Fitting a minibinder to ribosomal protein uL29

The surface this binder covered was helical, with lysines and arginines clustered beside a small nonpolar patch and a few polar side chains beyond it. It belonged to large ribosomal subunit protein uL29 from the Parcubacteria group. All structures and effects on binding described here were computed, and none was tested experimentally.

The target sequence was: MKRDKVKELRSKSAEELEVITADLKEKLEKLNFDLKSGKTASIKDIRRIRKEIAVTLTVINEKKHD

The starting minibinder, 87 residues long, was: GEIPSEEEREELLKEYLELGERGAKLIRRMAEKGIVSEELEFNYKFLRDLAEEVEEEGENDPELVEDLRDQLEVFKKIVERLEKRMQ

This is the structural model for those sequences.
Amino acid sequence: MKRDKVKELRSKSAEELEVITADLKEKLEKLNFDLKSGKTASIKDIRRIRKEIAVTLTVINEKKHD
Amino acid sequence: GEIPSEEEREELLKEYLELGERGAKLIRRMAEKGIVSEELEFNYKFLRDLAEEVEEEGENDPELVEDLRDQLEVFKKIVERLEKRMQ
Repeated sequence: MKRDKVKELRSKSAEELEVITADLKEKLEKLNFDLKSGKTASIKDIRRIRKEIAVTLTVINEKKHD
Repeated sequence: GEIPSEEEREELLKEYLELGERGAKLIRRMAEKGIVSEELEFNYKFLRDLAEEVEEEGENDPELVEDLRDQLEVFKKIVERLEKRMQ
């Protein structure tokens, strides 16, 4: 059973979420670089990270623009 | 079924063209007023990248087409919400 990721993100402060977003963006850059370099990289992991960033940004917006 | 039809894929790409243009216009309108939404811009870029991937590989990757469909729904909601705020 997978945890509800959105509920977890909503429990965090906007400041915490911005740190999480930055970490996810760094991971995304590494995965994209690995893919372009011909190393083993999962396109599915790249898409998963993109989705996670997108959701995190929505939650940040909810907290800042109520 | 499991593998999306060429007709379904083409319908999603047409929806992307319309919604993407709508989103790009919204980004420009907001910028004219000095407003930047990272949520809108990131999701726009994500949508664009998915559509490009579907054009090149969508017929052979049903998860990719499903991701495009999902992101179209997400992006539409973001655009609608922000359009209302700009009224």

The binder's second helix laid Phe42 against target Arg50, Ile53, Ala54 and Leu57, and Phe46 against target Arg50 and Lys51. Acidic residues on its second and third helices formed salt bridges around them. Each candidate was made from the best design so far, called the template, and every mutation was in the binder.

The first candidate combined E53K and E63R. Judged against the template, the pair conferred greatly diminished predicted binding. Binder Glu53 had formed salt bridges with target Arg47 and Arg50, and Glu63 with target Lys44. The candidate could not be placed reliably, plausibly because two new positive charges faced an already positive surface. Both mutations were dropped.

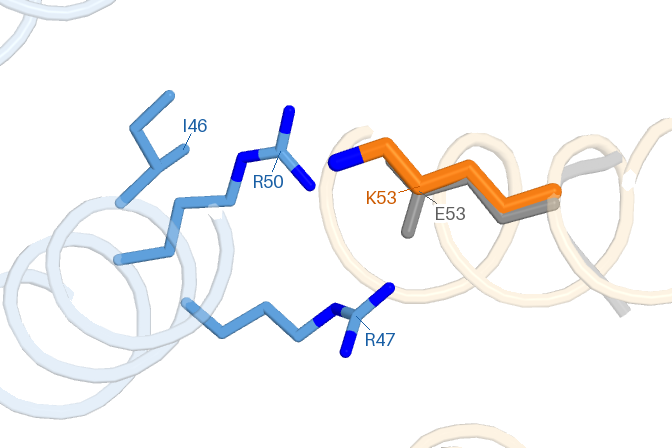
E53K laid onto the template's pose near target Ile46, Arg47 and Arg50, with the old side chain gray, the new one orange and target residues blue. Throughout, dashed lines are the polar contacts of just the one model drawn; the description keeps to bonds found in a majority of the models.

With R85I, the binder was predicted to bind about as before. Arg85, on its third helix, had rested against target His65, whereas isoleucine found no lasting partner. Binder Glu39 also lost its packing with target Leu57 and its hydrogen bond to target Asn61. These contacts apparently mattered little here, and the template stayed unchanged.

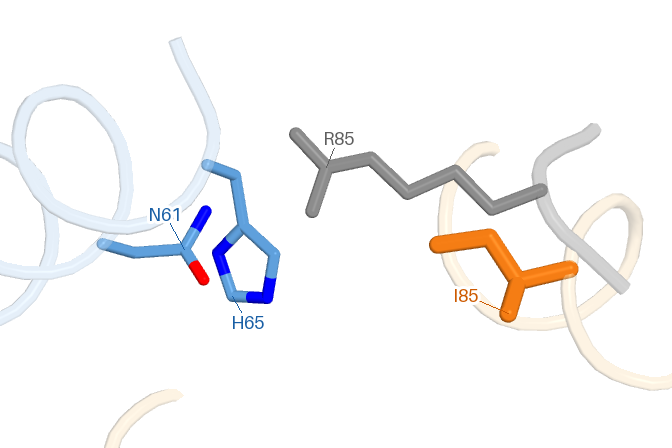
R85I with target Asn61 and His65.

Next to the template, the E38K and E39D candidate bound far worse in the model, with no dependable pose. Binder Glu38 had paired with target Lys25, while Glu39 had hydrogen-bonded to target Thr58 and Asn61, and both had touched target Leu57. Repulsion from the new lysine or the shorter reach of aspartate could have been responsible, and neither was kept.

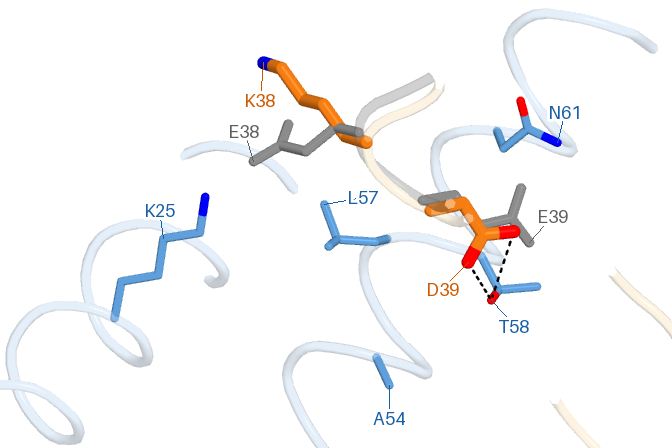
E38K and E39D with target Lys25, Leu57, Thr58 and Asn61.

Versus the template, D61N, D67Y, I78M and R85K together were predicted to bind far worse. Tyrosine removed the charge that had linked binder Asp67 to target Lys51. The binder's loop residue Asp61 and third-helix Ile78 had only grazed the target, and Arg85 had already proved replaceable. That made the lost salt bridge a reasonable suspect, but the discarded candidate gave no trustworthy pose to check.

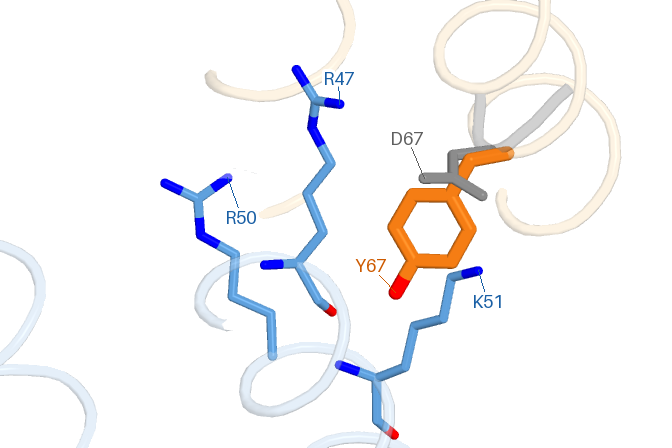
D67Y laid onto the template's pose near target Arg47, Arg50 and Lys51.

E38R, N43L, F46V and E53A, all on the second helix, conferred much weaker computed binding than the template. They reversed the charge facing target Lys25, replaced a light contact with target Ala54, shrank an aromatic side chain and removed the acid facing target Arg47 and Arg50. No reliable pose emerged, the effects could not be separated, and the template stood.

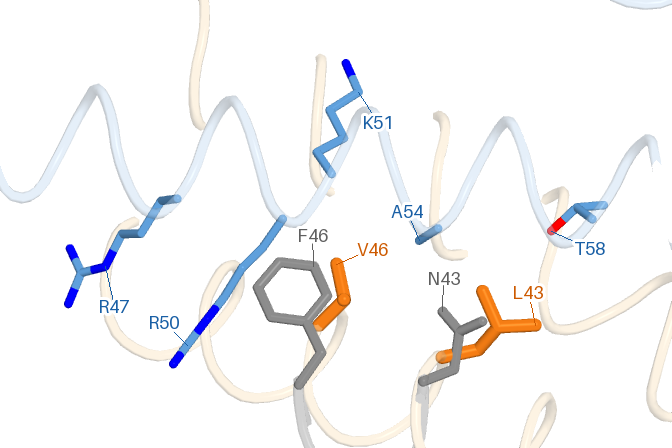
F46V and N43L with target Arg47, Arg50, Lys51, Ala54 and Thr58.

Given E2P and D70E, the binder was predicted to bind more readily. Its position 2, in a loop, made no steady target contact either way. On its third helix, the longer Glu70 just reached target Lys51, which Asp70 had not, while binder Glu39 lost its hydrogen bond to target Asn61. These small changes did not clearly explain the gain. This candidate became the template.

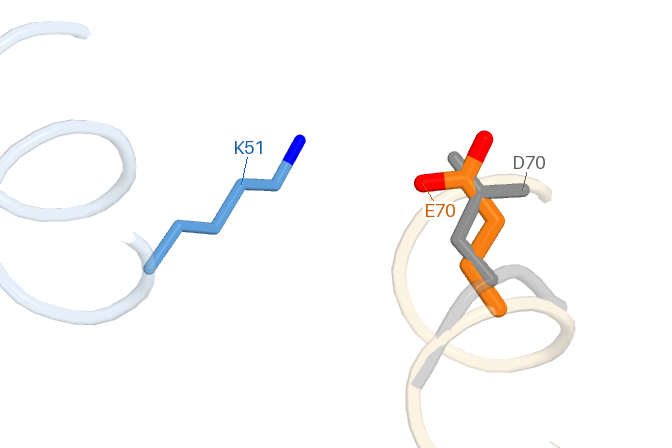
D70E with target Lys51.

Next to the new template, the E38D and E70D candidate bound about equally well in the model. Binder Asp38 kept both the salt bridge to target Lys25 and the contact with target Leu57, suggesting that either acid suited this spot. Binder Asp70 fell short of target Lys51, and binder Asp49 lost a salt bridge to target Arg50. The template was retained.

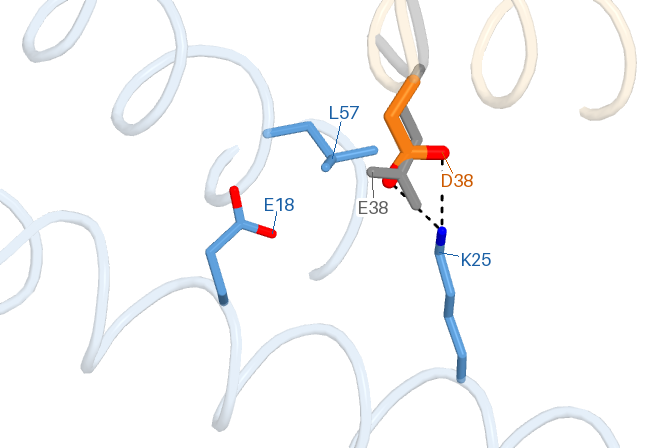
E38D with target Glu18, Lys25 and Leu57.

Versus the template, E11R was expected to bind about equally well. Neither side chain at this first-helix position steadily touched the target, which probably explained why a charge reversal passed unnoticed. It was not carried forward.

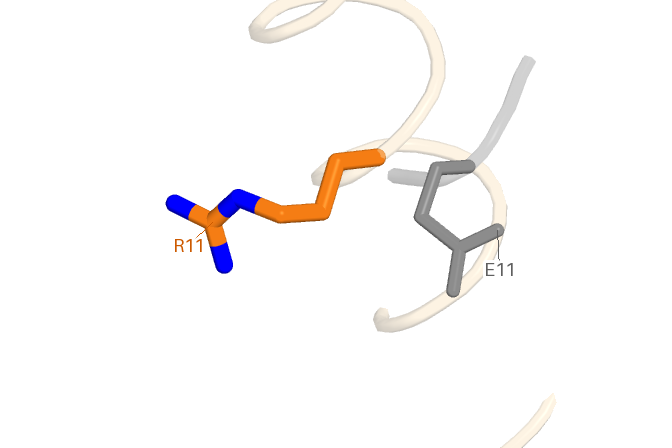
E11R, with no target residue close enough to be drawn.

Judged against the template, E39P and E53D sharply diminished predicted binding. Binder Pro39 still touched target Leu57 and Asn61 but gave up the hydrogen bond to target Thr58, which binder Asn43 picked up. Binder Asp53 bridged to target Arg47 alone, and binder Asp61 lost its bridge to that arginine. Proline lacks a backbone amide hydrogen and may also have disturbed the helix, though its effect was not isolated. Both mutations were set aside.

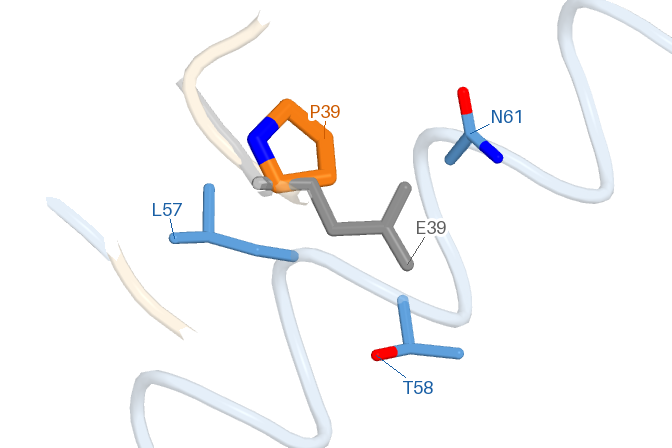
E39P with target Leu57, Thr58 and Asn61.

Carrying E53M alone, the binder was predicted to bind more readily. Methionine surrendered salt bridges to target Arg47 and Arg50 and merely brushed the former, and binder Asp61 lost its bridge to target Arg47 too. In return, binder Asp67 paired with that arginine, while binder Asp49 and Glu63 settled against target Arg50 and Lys44, respectively. Glu53 may have been surplus among so many acids, its removal letting the others engage better. This became the template.

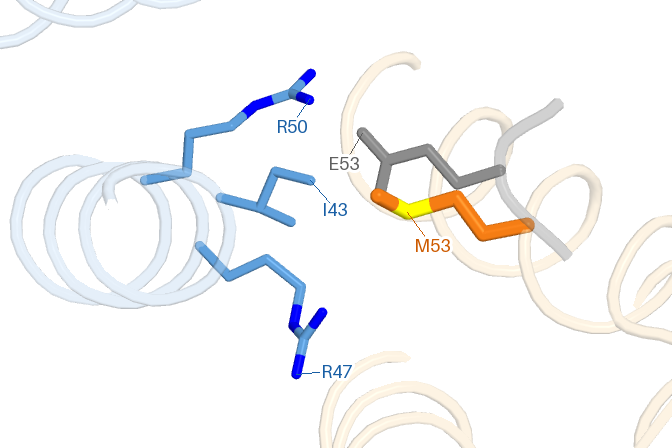
E53M with target Ile43, Arg47 and Arg50.

Next to that template, the L17E, R28E, V74A and L82Y candidate bound better in the model. Only Tyr82, on the binder's third helix, gained a target contact, hydrogen-bonding to Asn61 as a leucine side chain could not. Elsewhere, binder Asn43 moved against target Ala54, while binder Glu63 and Asp67 lost packing against target Lys44 and Lys51. The tyrosine offered the most visible explanation, but the others may have contributed. All four entered the template.

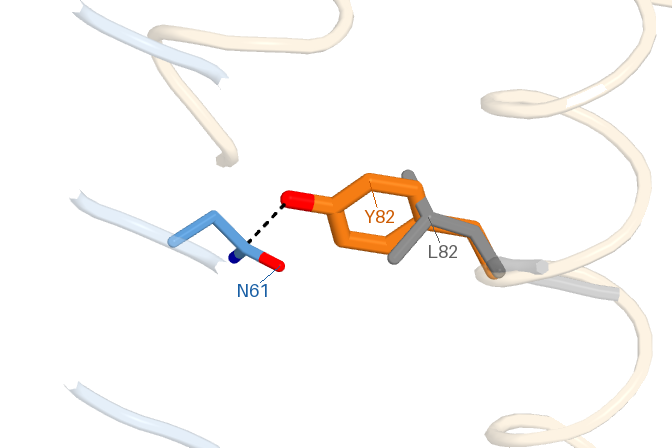
L82Y with target Asn61.

Versus the template, N43T with F46Y was predicted to bind worse. Binder Thr43 preserved the contact with target Ala54. Tyr46 still lay against target Arg50 and Lys51 but exchanged packing on target Arg47 for a hydrogen bond to its backbone, and binder Asp67 lost its bridge to target Lys51. The new bond may have cost more than it returned, and the pair was dropped.

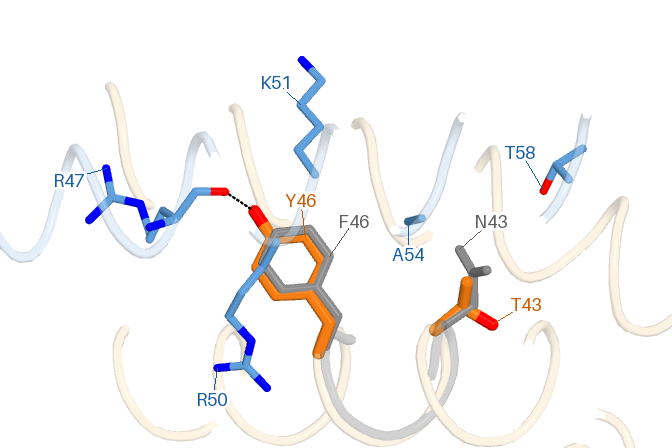
F46Y and N43T with target Arg47, Arg50, Lys51, Ala54 and Thr58.

F46N and E70W conferred diminished computed binding relative to the template. Binder Phe46 had spanned target Arg47, Arg50 and Lys51, whose long carbon stems can support a nonpolar ring, whereas asparagine reached only Arg50. Binder Trp70 leaned on target Lys51 and Val55 but forfeited the bridges that Glu70 by then made to target Lys2 and Lys51. Either loss could have mattered, and neither mutation was kept.

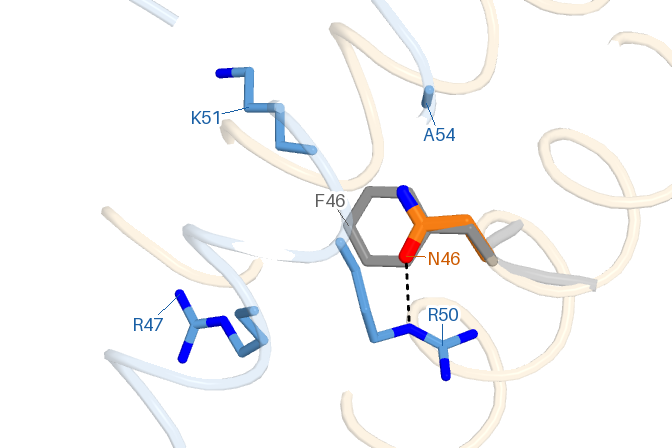
F46N with target Arg47, Arg50, Lys51 and Ala54.

With L50E and L64Q, the binder was expected to bind less readily. Both leucines had pressed against target Arg47. Binder Glu50 formed a salt bridge with it instead, and Gln64 lost steady contact. Binder Asn43 also slipped from target Ala54, and binder Arg81 lost a hydrogen bond to target Asn61. An added charge pair apparently could not make up for these losses, and the template stood.

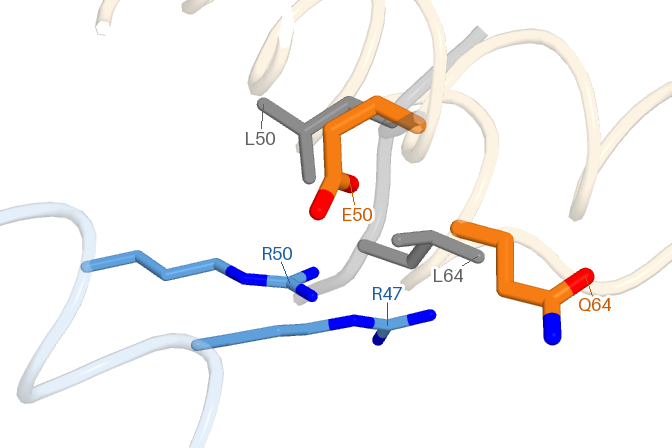
L50E and L64Q with target Arg47 and Arg50.

Next to the template, the L50A, L64S, Y82F and R85T candidate bound far worse in the model. The small replacements for the leucines only skimmed the target's arginines, while binder Phe82 and Thr85 lost the hydrogen bonds their predecessors had made at target Asn61 and His65. The pose shifted, moving binder Phe42 off target Arg50 and Ala54 and onto target Lys25. Loosening both ends of the interface probably let the binder slide, and the candidate was discarded.

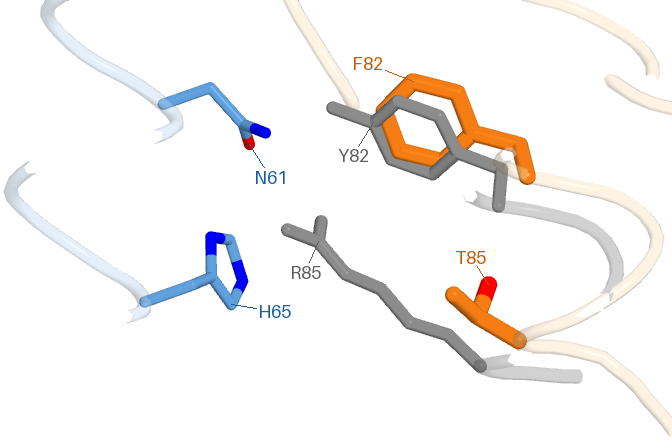
R85T and Y82F with target Asn61 and His65.

Versus the template, V54I, E70D, Y82L and R85E were predicted to bind worse. Binder position 54 stayed out of contact, and Asp70 held target Lys51 but lost target Lys2. Binder Leu82 and Glu85 no longer engaged target Asn61 or His65. Those hydrogen bonds seemed the likelier loss, since E70D had been tolerated earlier. Arg85 had once been replaceable too, but before it made these bonds. The template was unchanged.

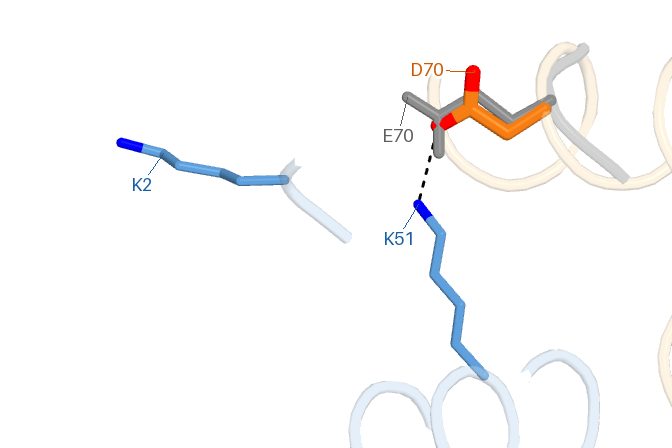
E70D with target Lys2 and Lys51.

Judged against the template, F46L and E70D conferred essentially no change in predicted binding. Binder Leu46 left target Arg47 but still covered target Arg50 and Lys51, and Asp70 retained only the bridge to target Lys2. Binder Asn43 gained a hydrogen bond to the backbone of target Ala54, and binder Asp67 packed against target Lys51. A sizeable nonpolar side chain seemed sufficient at binder position 46, but the template was kept.

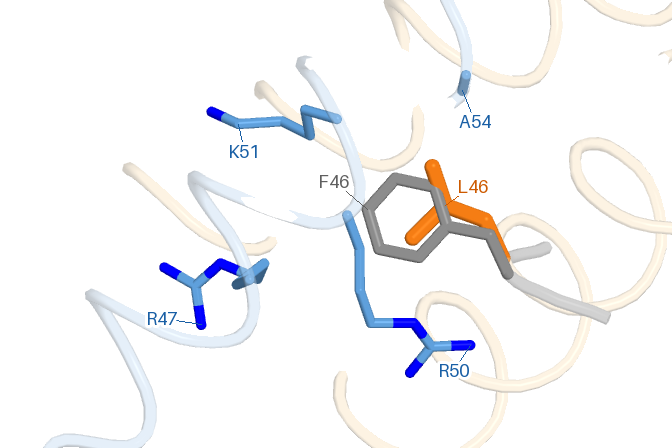
F46L with target Arg47, Arg50, Lys51 and Ala54.

The best design overall carried E2P, L17E, R28E, E53M, D70E, V74A and L82Y. It had a confidently modeled interface and was predicted to bind far better than the starting design.

Its sequence was: GPIPSEEEREELLKEYEELGERGAKLIERMAEKGIVSEELEFNYKFLRDLAEMVEEEGENDPELVEDLREQLEAFKKIVERYEKRMQ

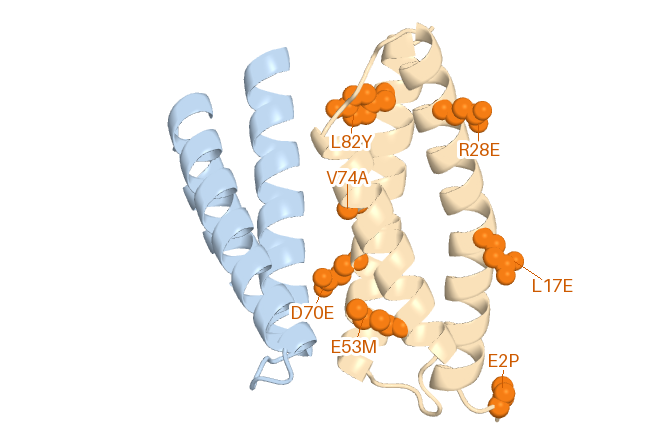
The final complex, with the target pale blue, the binder pale orange and side chains that differ from the start shown as orange spheres.

The predictions favored a nonpolar center edged with acids. Binder Phe42, never varied, covered the target's Ile53, Ala54 and Leu57 patch. Phenylalanine or leucine suited binder position 46, and leucines at 50 and 64 cushioned target Arg47. Binder acids at 38, 49, 63, 67 and 70 met the target's lysines and arginines, although methionine outdid glutamate at 53. At the polar end, binder Glu39 hydrogen-bonded to target Thr58, while binder Arg81, Tyr82 and Arg85 gathered around target Asn61, the last also reaching target His65.

Though mostly on the evidence of combined mutations, the predictions argued against positive charges facing the target's basic residues, proline at binder position 39, small or polar replacements at 46, 50 and 64, and removing the hydrogen bonds from 82 and 85 together.